# Reading substitutions in a nanobody against a bacteriocin immunity protein

The target is a bacteriocin immunity protein from Lactiplantibacillus.

Target sequence: MCNVKSEVQGIIQDLYQELAPTAANQEIRAALLKAHQQLKQAPQLDHALIKRLTNDVTYNIFTKQLRLTPTENLLVSELLSVSHRLSA

Starting nanobody, numbered sequentially rather than by an antibody scheme: EVQLVESGGGLVKPGGSLRLSCAASGFTFSILNMAWFRQAPGKEREFVSAILLSDDTQYADSVKGRFTISRDNAKNSLYLQMNSLRAEDTAVYYCAALDIWSRNFNIIYWGQGTLVTVSS

Folding the sequences together gives this model.
Amino acid sequence: MCNVKSEVQGIIQDLYQELAPTAANQEIRAALLKAHQQLKQAPQLDHALIKRLTNDVTYNIFTKQLRLTPTENLLVSELLSVSHRLSA
Amino acid sequence: EVQLVESGGGLVKPGGSLRLSCAASGFTFSILNMAWFRQAPGKEREFVSAILLSDDTQYADSVKGRFTISRDNAKNSLYLQMNSLRAEDTAVYYCAALDIWSRNFNIIYWGQGTLVTVSS
Repeated sequence: MCNVKSEVQGIIQDLYQELAPTAANQEIRAALLKAHQQLKQAPQLDHALIKRLTNDVTYNIFTKQLRLTPTENLLVSELLSVSHRLSA
Repeated sequence: EVQLVESGGGLVKPGGSLRLSCAASGFTFSILNMAWFRQAPGKEREFVSAILLSDDTQYADSVKGRFTISRDNAKNSLYLQMNSLRAEDTAVYYCAALDIWSRNFNIIYWGQGTLVTVSS
């Protein structure tokens, strides 16, 4: 069974690959890359980083009024679910 | 079907306060990310504030420190407390809900808007 850090890293990688490299997705893709790099540098999962990432993703979905594919939407919901569990 | 109805708009003098409400129906309110947007005459709709599932809040720079977003999940209601209002806050304010829990696509639901006029 993967630990929570590995679960998050997998979600981030999958979501980055699913999001087409368009102008509309640029800020989310950049946030995913930054989070990926920061998680590689840390020995343990940084809860604040995940919270910032989910906030950035949600902010961009709202402000750019993005319509995600079903696969993208599922990955975003999984990321939010992990973030919520970490805040408990 | 999700329905969003805004209320509380009106005319207020600069420096005044106003509280907007948004009543939601047709879905489980506590699992939606909620936001306020506004649209001034001749401008595009712009983000004002959001409250997330975690109850974390976000604000546009132009309203930070003056506006406070909150929600009451028991009443299925979203609120925007607006203090220290300025003429540039004049706009139609829209309630929005982001549903990422549907089985298909994310959906953004919009209300019809409530007018806020800040004028001497």

All structures and binding outcomes described here are computed predictions, not measurements.

## 1. N33D + D55G

What happens when the binder gains an aspartate in CDR1 and loses one in CDR2?

Result: N33D + D55G is predicted to bind worse than the starting design, which remains the baseline. Binder N33 originally rests against target T58 and F62, while binder D55 has no steady partner. The candidate cannot be placed reliably, so its contacts are unknown. Burying a charge beside a phenyl ring may be costly, but the glycine could also contribute.

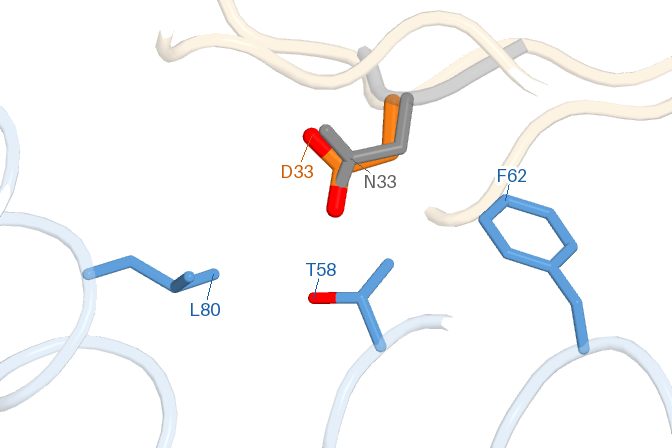
N33D near target T58, F62 and L80, with the old side chain in gray, the new one in orange and target residues in blue. In every panel, a dashed line is a polar contact in that particular model; some don't hold up in repeat predictions, and the text doesn't count them.

## 2. A96L + S102D

How does CDR3 respond to a larger hydrophobic side chain and an added acid?

Result: A96L + S102D comes out behind in the prediction. In the baseline, binder A96 only grazes target F62, and binder S102 only grazes target N73. No dependable binding geometry emerges for the candidate, so crowding by the leucine is just one possible cause.

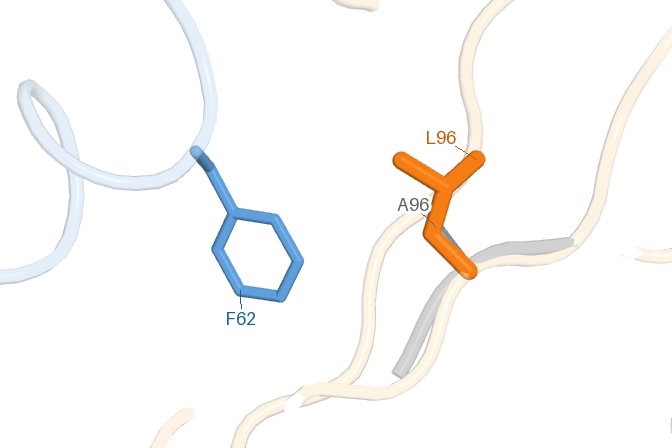
A96L beside target F62, with the candidate laid onto the baseline pose.

## 3. A96W + N106I

What if CDR3 takes a tryptophan at 96 and an isoleucine at 106?

Result: A96W + N106I is predicted to be damaging. Binder N106 hydrogen-bonds to the backbone of target L66 and L68 and lies against R67 and L68. An isoleucine side chain cannot make those bonds, and tryptophan may be too large beside target F62. The new pose is too uncertain to support either explanation over the other.

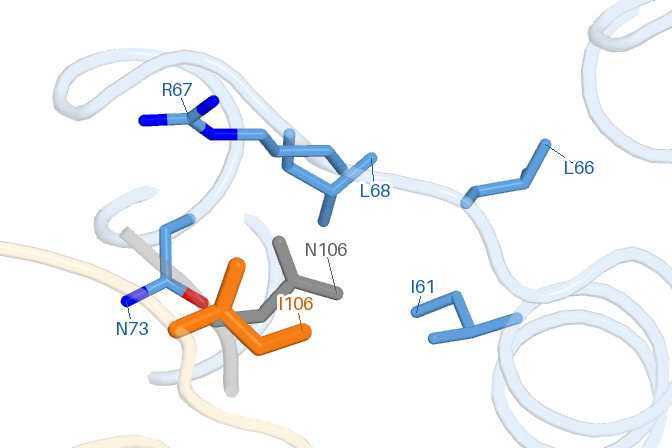
N106I among target I61, L66, R67, L68 and N73, with the candidate laid onto the baseline pose.

## 4. F105S

Does it matter if an aromatic ring in CDR3 gives way to serine?

Result: F105S is predicted to be tolerated, with no clear gain, and the baseline stays. Binder F105 lies along the target loop from R67 to P70. Serine gives up that packing but hydrogen-bonds to the backbone of target L68, which may be a roughly even trade.

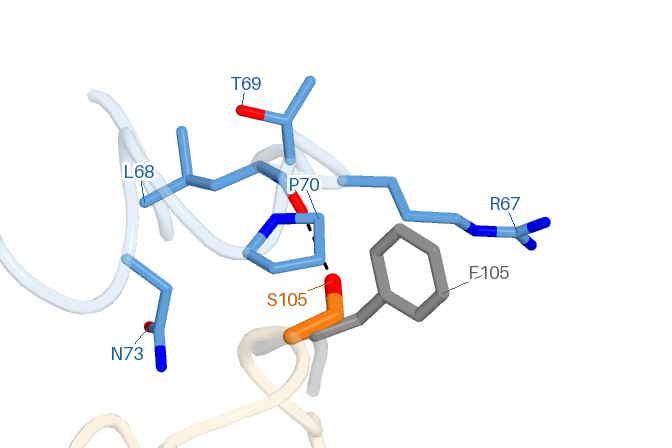
F105S beside target R67, L68, T69, P70 and N73.

## 5. N33L + L53Y

What do a leucine in CDR1 and a tyrosine in CDR2 do together?

Result: N33L + L53Y is predicted to boost binding and becomes the baseline. Binder L33 keeps the contacts with target T58 and F62, now with a nonpolar side chain suited to the ring. Binder L53 had no consistent partner, whereas Y53 reaches target L80, S83 and H84. It hydrogen-bonds to the backbone of S83 and H84 and to the histidine side chain.

Elsewhere, the backbone hydrogen bond to target N73 passes from binder I100 to F105. The tyrosine's new foothold is a plausible source of the gain, although neither substitution is tested alone.

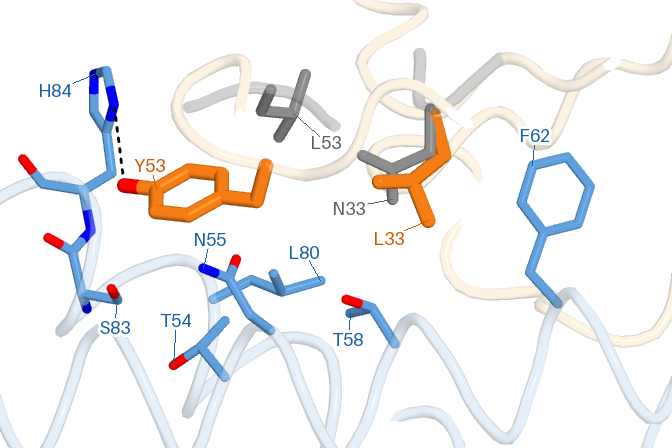
L53Y and N33L near target T58, F62, L80, S83 and H84, with the old binder laid onto the new pose.

## 6. I107N

What follows when a hydrophobic CDR3 residue becomes an amide?

Result: I107N leaves the modelled interaction about the same and is not kept. Neither side chain makes lasting contact with the target, which probably explains the indifference.

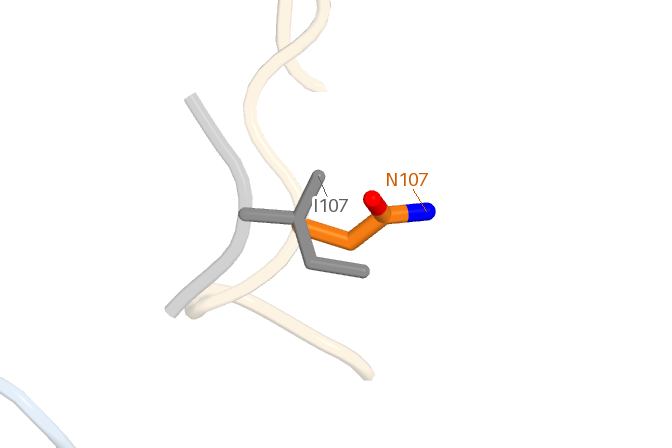
I107N, with no target residue close enough to be drawn.

## 7. Y53F + F105P

How does the binder fare without the hydroxyl at 53 and with proline at 105?

Result: With Y53F + F105P, the modelled interaction gets weaker. Binder F53 still meets target L80 and H84 but loses the tyrosine's hydrogen bonds. In this baseline, binder F105 touches target L68, V76, S77 and L80, and its backbone bonds to N73. Proline merely brushes L68. Both positions lose contacts, so either could be responsible.

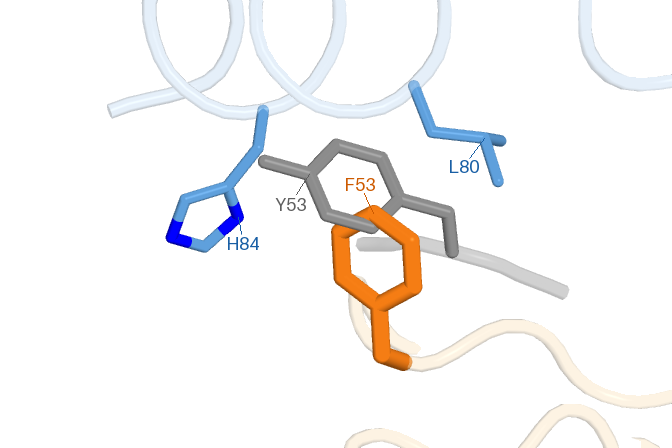
Y53F beside target L80 and H84, with the old binder laid onto the new pose.

## 8. I100L

Does moving a side-chain branch in CDR3 make a difference?

Result: I100L comes out ahead in the prediction and is carried forward. Binder I100 touches only target L80 in the baseline. L100 also reaches target V76, and its backbone hydrogen-bonds to N73. Binder F37 and L98 regain contact with target F62 and I61, respectively, although Y53 loses its bond to the target H84 side chain.

Leucine and isoleucine are the same size and both hydrophobic, so shape is the likely explanation. Branching farther from the backbone may fit this target helix better.

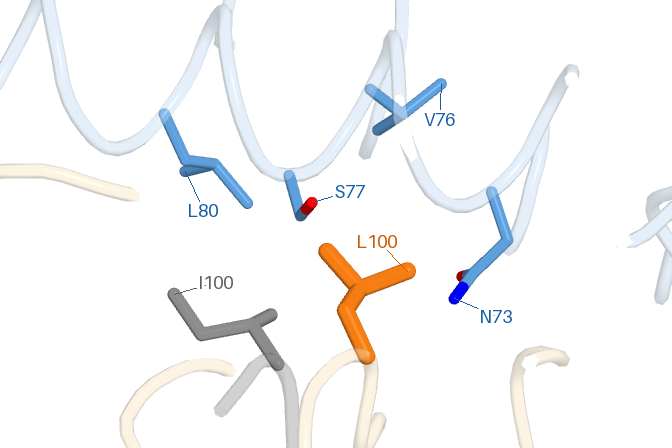
I100L against target N73, V76, S77 and L80.

## 9. L33N + Y53F

What if binder position 33 returns to asparagine while 53 becomes phenylalanine?

Result: L33N + Y53F is predicted to diminish binding. Binder N33 retains target F62 but loses T58. Binder F53 stays against target L80 and H84, without the hydrogen bonds that tyrosine makes to S87 and the backbone of S83 and H84. Both candidates with Y53F fall behind, which suggests that the hydroxyl matters, though each carries another substitution.

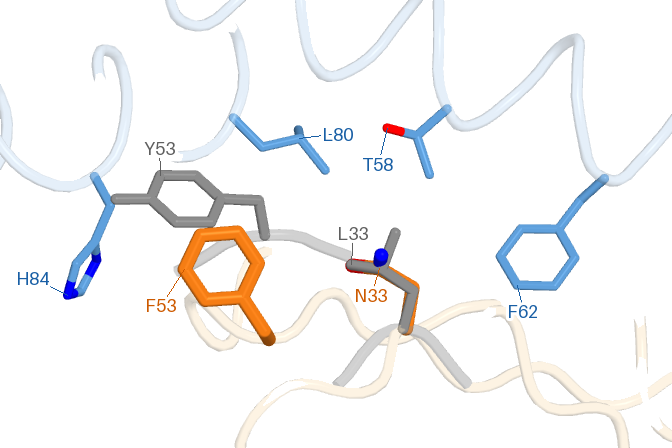
Y53F and L33N near target T58, F62, L80 and H84, with the old binder laid onto the new pose.

## 10. L52V + S54R

How does CDR2 handle a shorter side chain at 52 and a long, basic one at 54?

Result: L52V + S54R is predicted to bind far worse. Binder L52 sits against target N55 and Y59, and binder S54 lightly touches target K51. Neither replacement holds a steady contact, and binder D56 also lets go of target N55. Valine may lack the reach, while arginine may be repelled by the target's lysine.

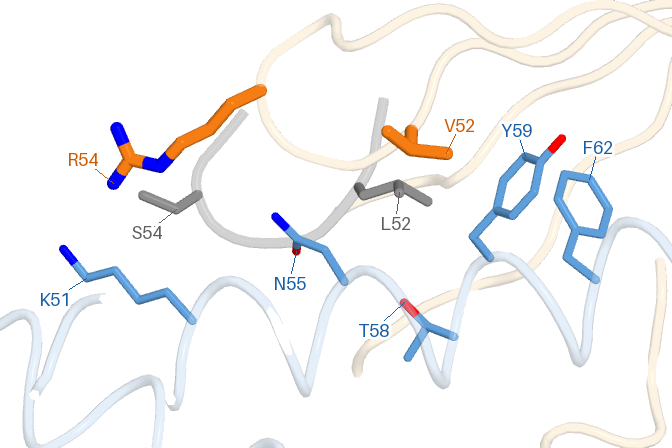
L52V and S54R near target K51, N55, T58, Y59 and F62.

## 11. W101F

What is the effect of a smaller aromatic side chain at CDR3 position 101?

Result: W101F is predicted to be neutral, and the baseline keeps tryptophan. Both residues lie against target S77 and L80, so a phenyl ring appears sufficient to cover this patch of helix.

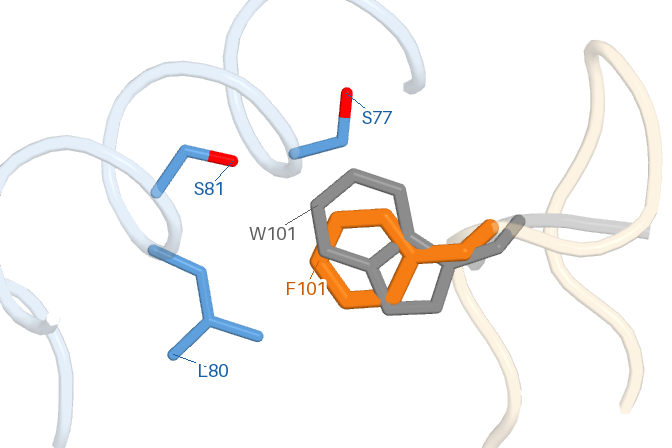
W101F beside target S77, L80 and S81.

## 12. N106D + I107N

What happens when neighbouring CDR3 positions become aspartate and asparagine?

Result: N106D + I107N is predicted to be advantageous, and both substitutions join the baseline. Binder D106 forms a salt bridge with target R67. Binder N107 takes over the former job of N106, resting on target L68 and hydrogen-bonding to the backbone of L66 and L68. Elsewhere, framework residues F37 and R45 engage target Q65, and binder S54 bonds to target K51, while L100 loses its bond to target N73.

I107N alone made no difference on an earlier baseline. The pair may therefore cooperate, adding a charge pair while preserving the bonds to the target loop.

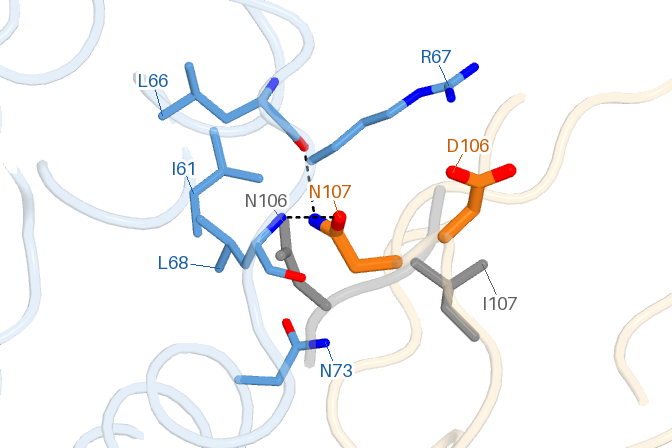
N106D and I107N near target I61, L66, R67, L68 and N73, with the old binder laid onto the new pose.

## 13. M34W + A35L

How does extra bulk at the end of CDR1 affect the design?

Result: M34W + A35L comes out behind in the prediction, and the pose shifts. Binder M34 only skims target F62, and W34 has no stable target contact. Binder L35 touches F62 as alanine did. Binder L32 gains target L80 and H84, but L33 loses target T58, and F37 loses target F62 and Q65. The added volume may push the binder out of its earlier fit.

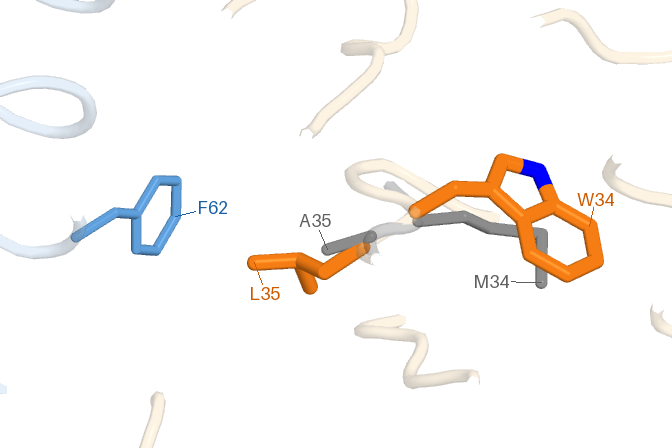
A35L and M34W near target F62, with the old binder laid onto the new pose.

## 14. L33S + I108F

What comes of pairing serine in CDR1 with phenylalanine in CDR3?

Result: The modelled interaction gets much weaker with L33S + I108F. Binder S33 keeps target F62 but no longer reaches T58. Binder F108 adds target I61 to the isoleucine's contacts with F62 and Q65, yet the backbone bonds from binder R45 to target Q65 and from binder Y53 to target N55 disappear. Either size change could disturb the fit around F62.

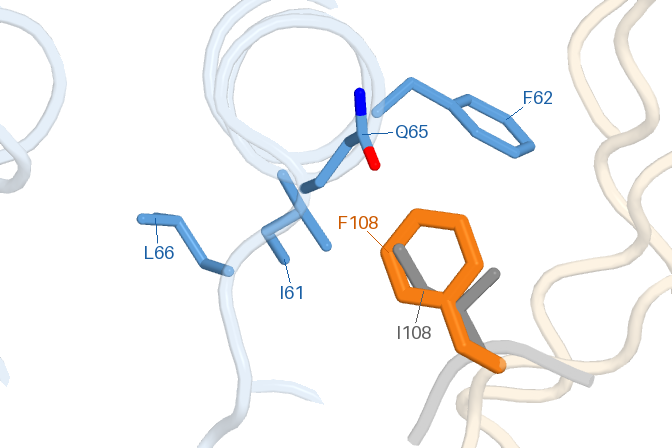
I108F among target I61, F62, Q65 and L66.

## 15. F105P + I108F

What if the same phenylalanine is paired with proline at binder position 105?

Result: F105P + I108F is predicted to diminish binding sharply. Binder F105 has only a glancing contact with target L68 in this baseline, and proline is similarly peripheral, although it could constrain the loop. F108 again adds target I61, while binder L52 loses target Y59 and F62 and the Y53 backbone loses target N55. The resemblance to the previous candidate casts suspicion on their shared substitution.

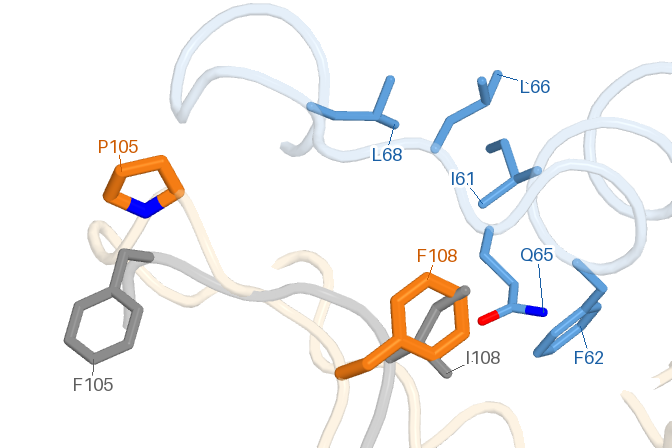
I108F and F105P near target I61, F62, Q65, L66 and L68.

## 16. S54N + F105P

How does that proline combine with asparagine in CDR2?

Result: S54N + F105P comes out far behind in the prediction. Binder S54 hydrogen-bonds to target K51, whereas N54 only brushes target H84. Binder P105 scarcely reaches target R67. The pose moves, separating framework F37 and R45 from target Q65, and F47 from target T63. The lost serine bond, a stiffer CDR3 or both may be the cause.

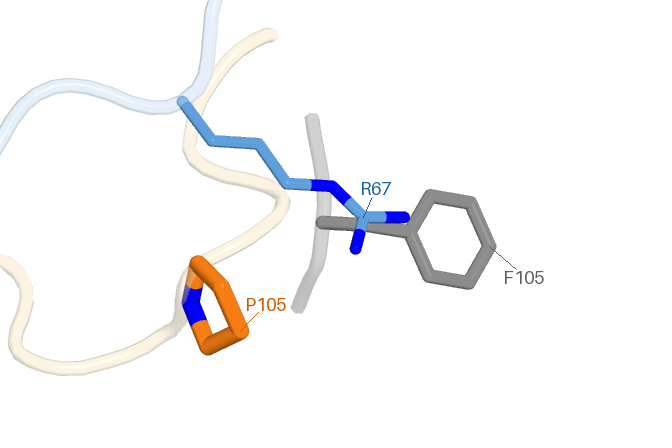
F105P near target R67, with the old binder laid onto the new pose.

## 17. L33S + S54N

What do serine at 33 and asparagine at 54 do when CDR3 is left unchanged?

Result: L33S + S54N is predicted to be severely damaging. Binder S33 again loses target T58, and binder N54 trades the bond to target K51 for a faint touch on N55. Binder D56 gains a salt bridge with K51, but the framework contacts with target Q65 vanish. Both substitutions appear only in unfavorable pairs, so their separate costs are unknown.

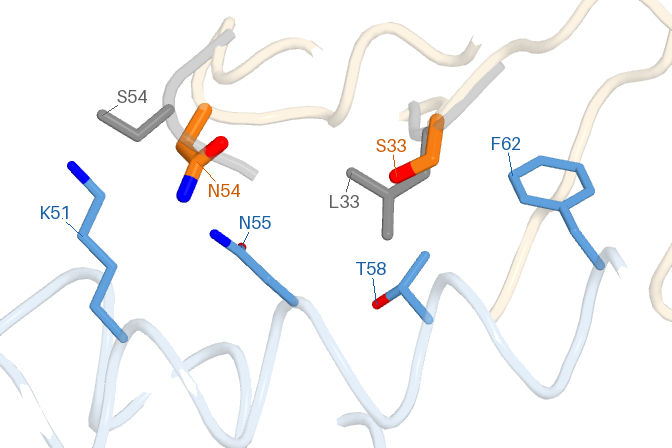
L33S and S54N near target K51, N55, T58 and F62.

## 18. I108F

What does phenylalanine at binder position 108 do by itself?

Result: I108F is predicted to bind far worse, and the baseline stands. The ring touches target I61, F62 and Q65, but binder L33 loses target T58, R45 loses target Q65, and L52 loses target N55. The larger side chain seems to gain local contact at the expense of the wider fit. It could alone account for the large drops in candidates 14 and 15, which therefore say little about L33S or F105P.

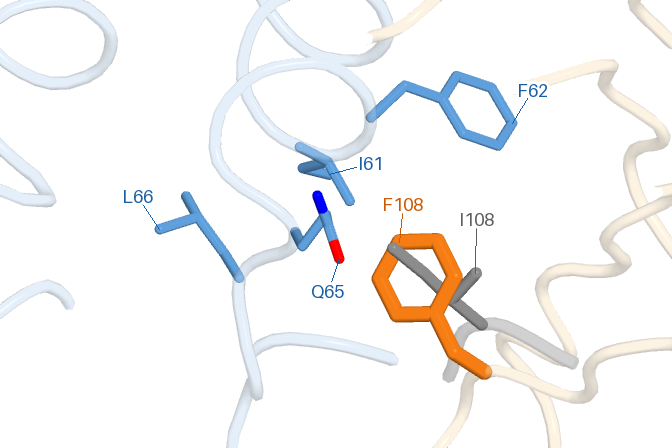
I108F beside target I61, F62, Q65 and L66.

## The resulting design

The best design is candidate 12, carrying N33L + L53Y + I100L + N106D + I107N. It is predicted to bind far better than the starting nanobody, with moderate confidence in the modelled interface.

Final sequence: EVQLVESGGGLVKPGGSLRLSCAASGFTFSILLMAWFRQAPGKEREFVSAILYSDDTQYADSVKGRFTISRDNAKNSLYLQMNSLRAEDTAVYYCAALDLWSRNFDNIYWGQGTLVTVSS

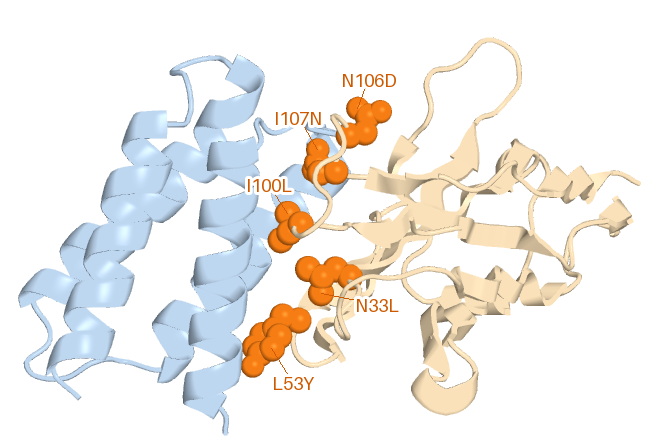
The final complex, with the target in pale blue, the binder in pale orange and side chains that differ from the start as orange spheres.

## What this target wants from a binder

The predictions favor a closely fitted hydrophobic surface around target F62, supplied by binder L33, A35, F37, L52, L98 and I108. Against the target helix bearing V76, S77 and L80, they prefer leucine to isoleucine at binder position 100 and accept tryptophan or phenylalanine at 101.

Around this core, they favor specific polar partners. Binder Y53 offers a ring and a hydroxyl to the target's C-terminal helix, and the small S54 bonds to target K51. An acid at binder position 106 pairs with target R67, while an amide at 107 holds the neighbouring loop backbone.

The clearest thing to avoid is phenylalanine at binder position 108. On the less direct evidence of paired substitutions, the predictions also disfavor polar residues at 33, extra bulk at 34, 35 or 96, valine at 52, loss of the hydroxyl at 53, larger residues at 54 and proline at 105.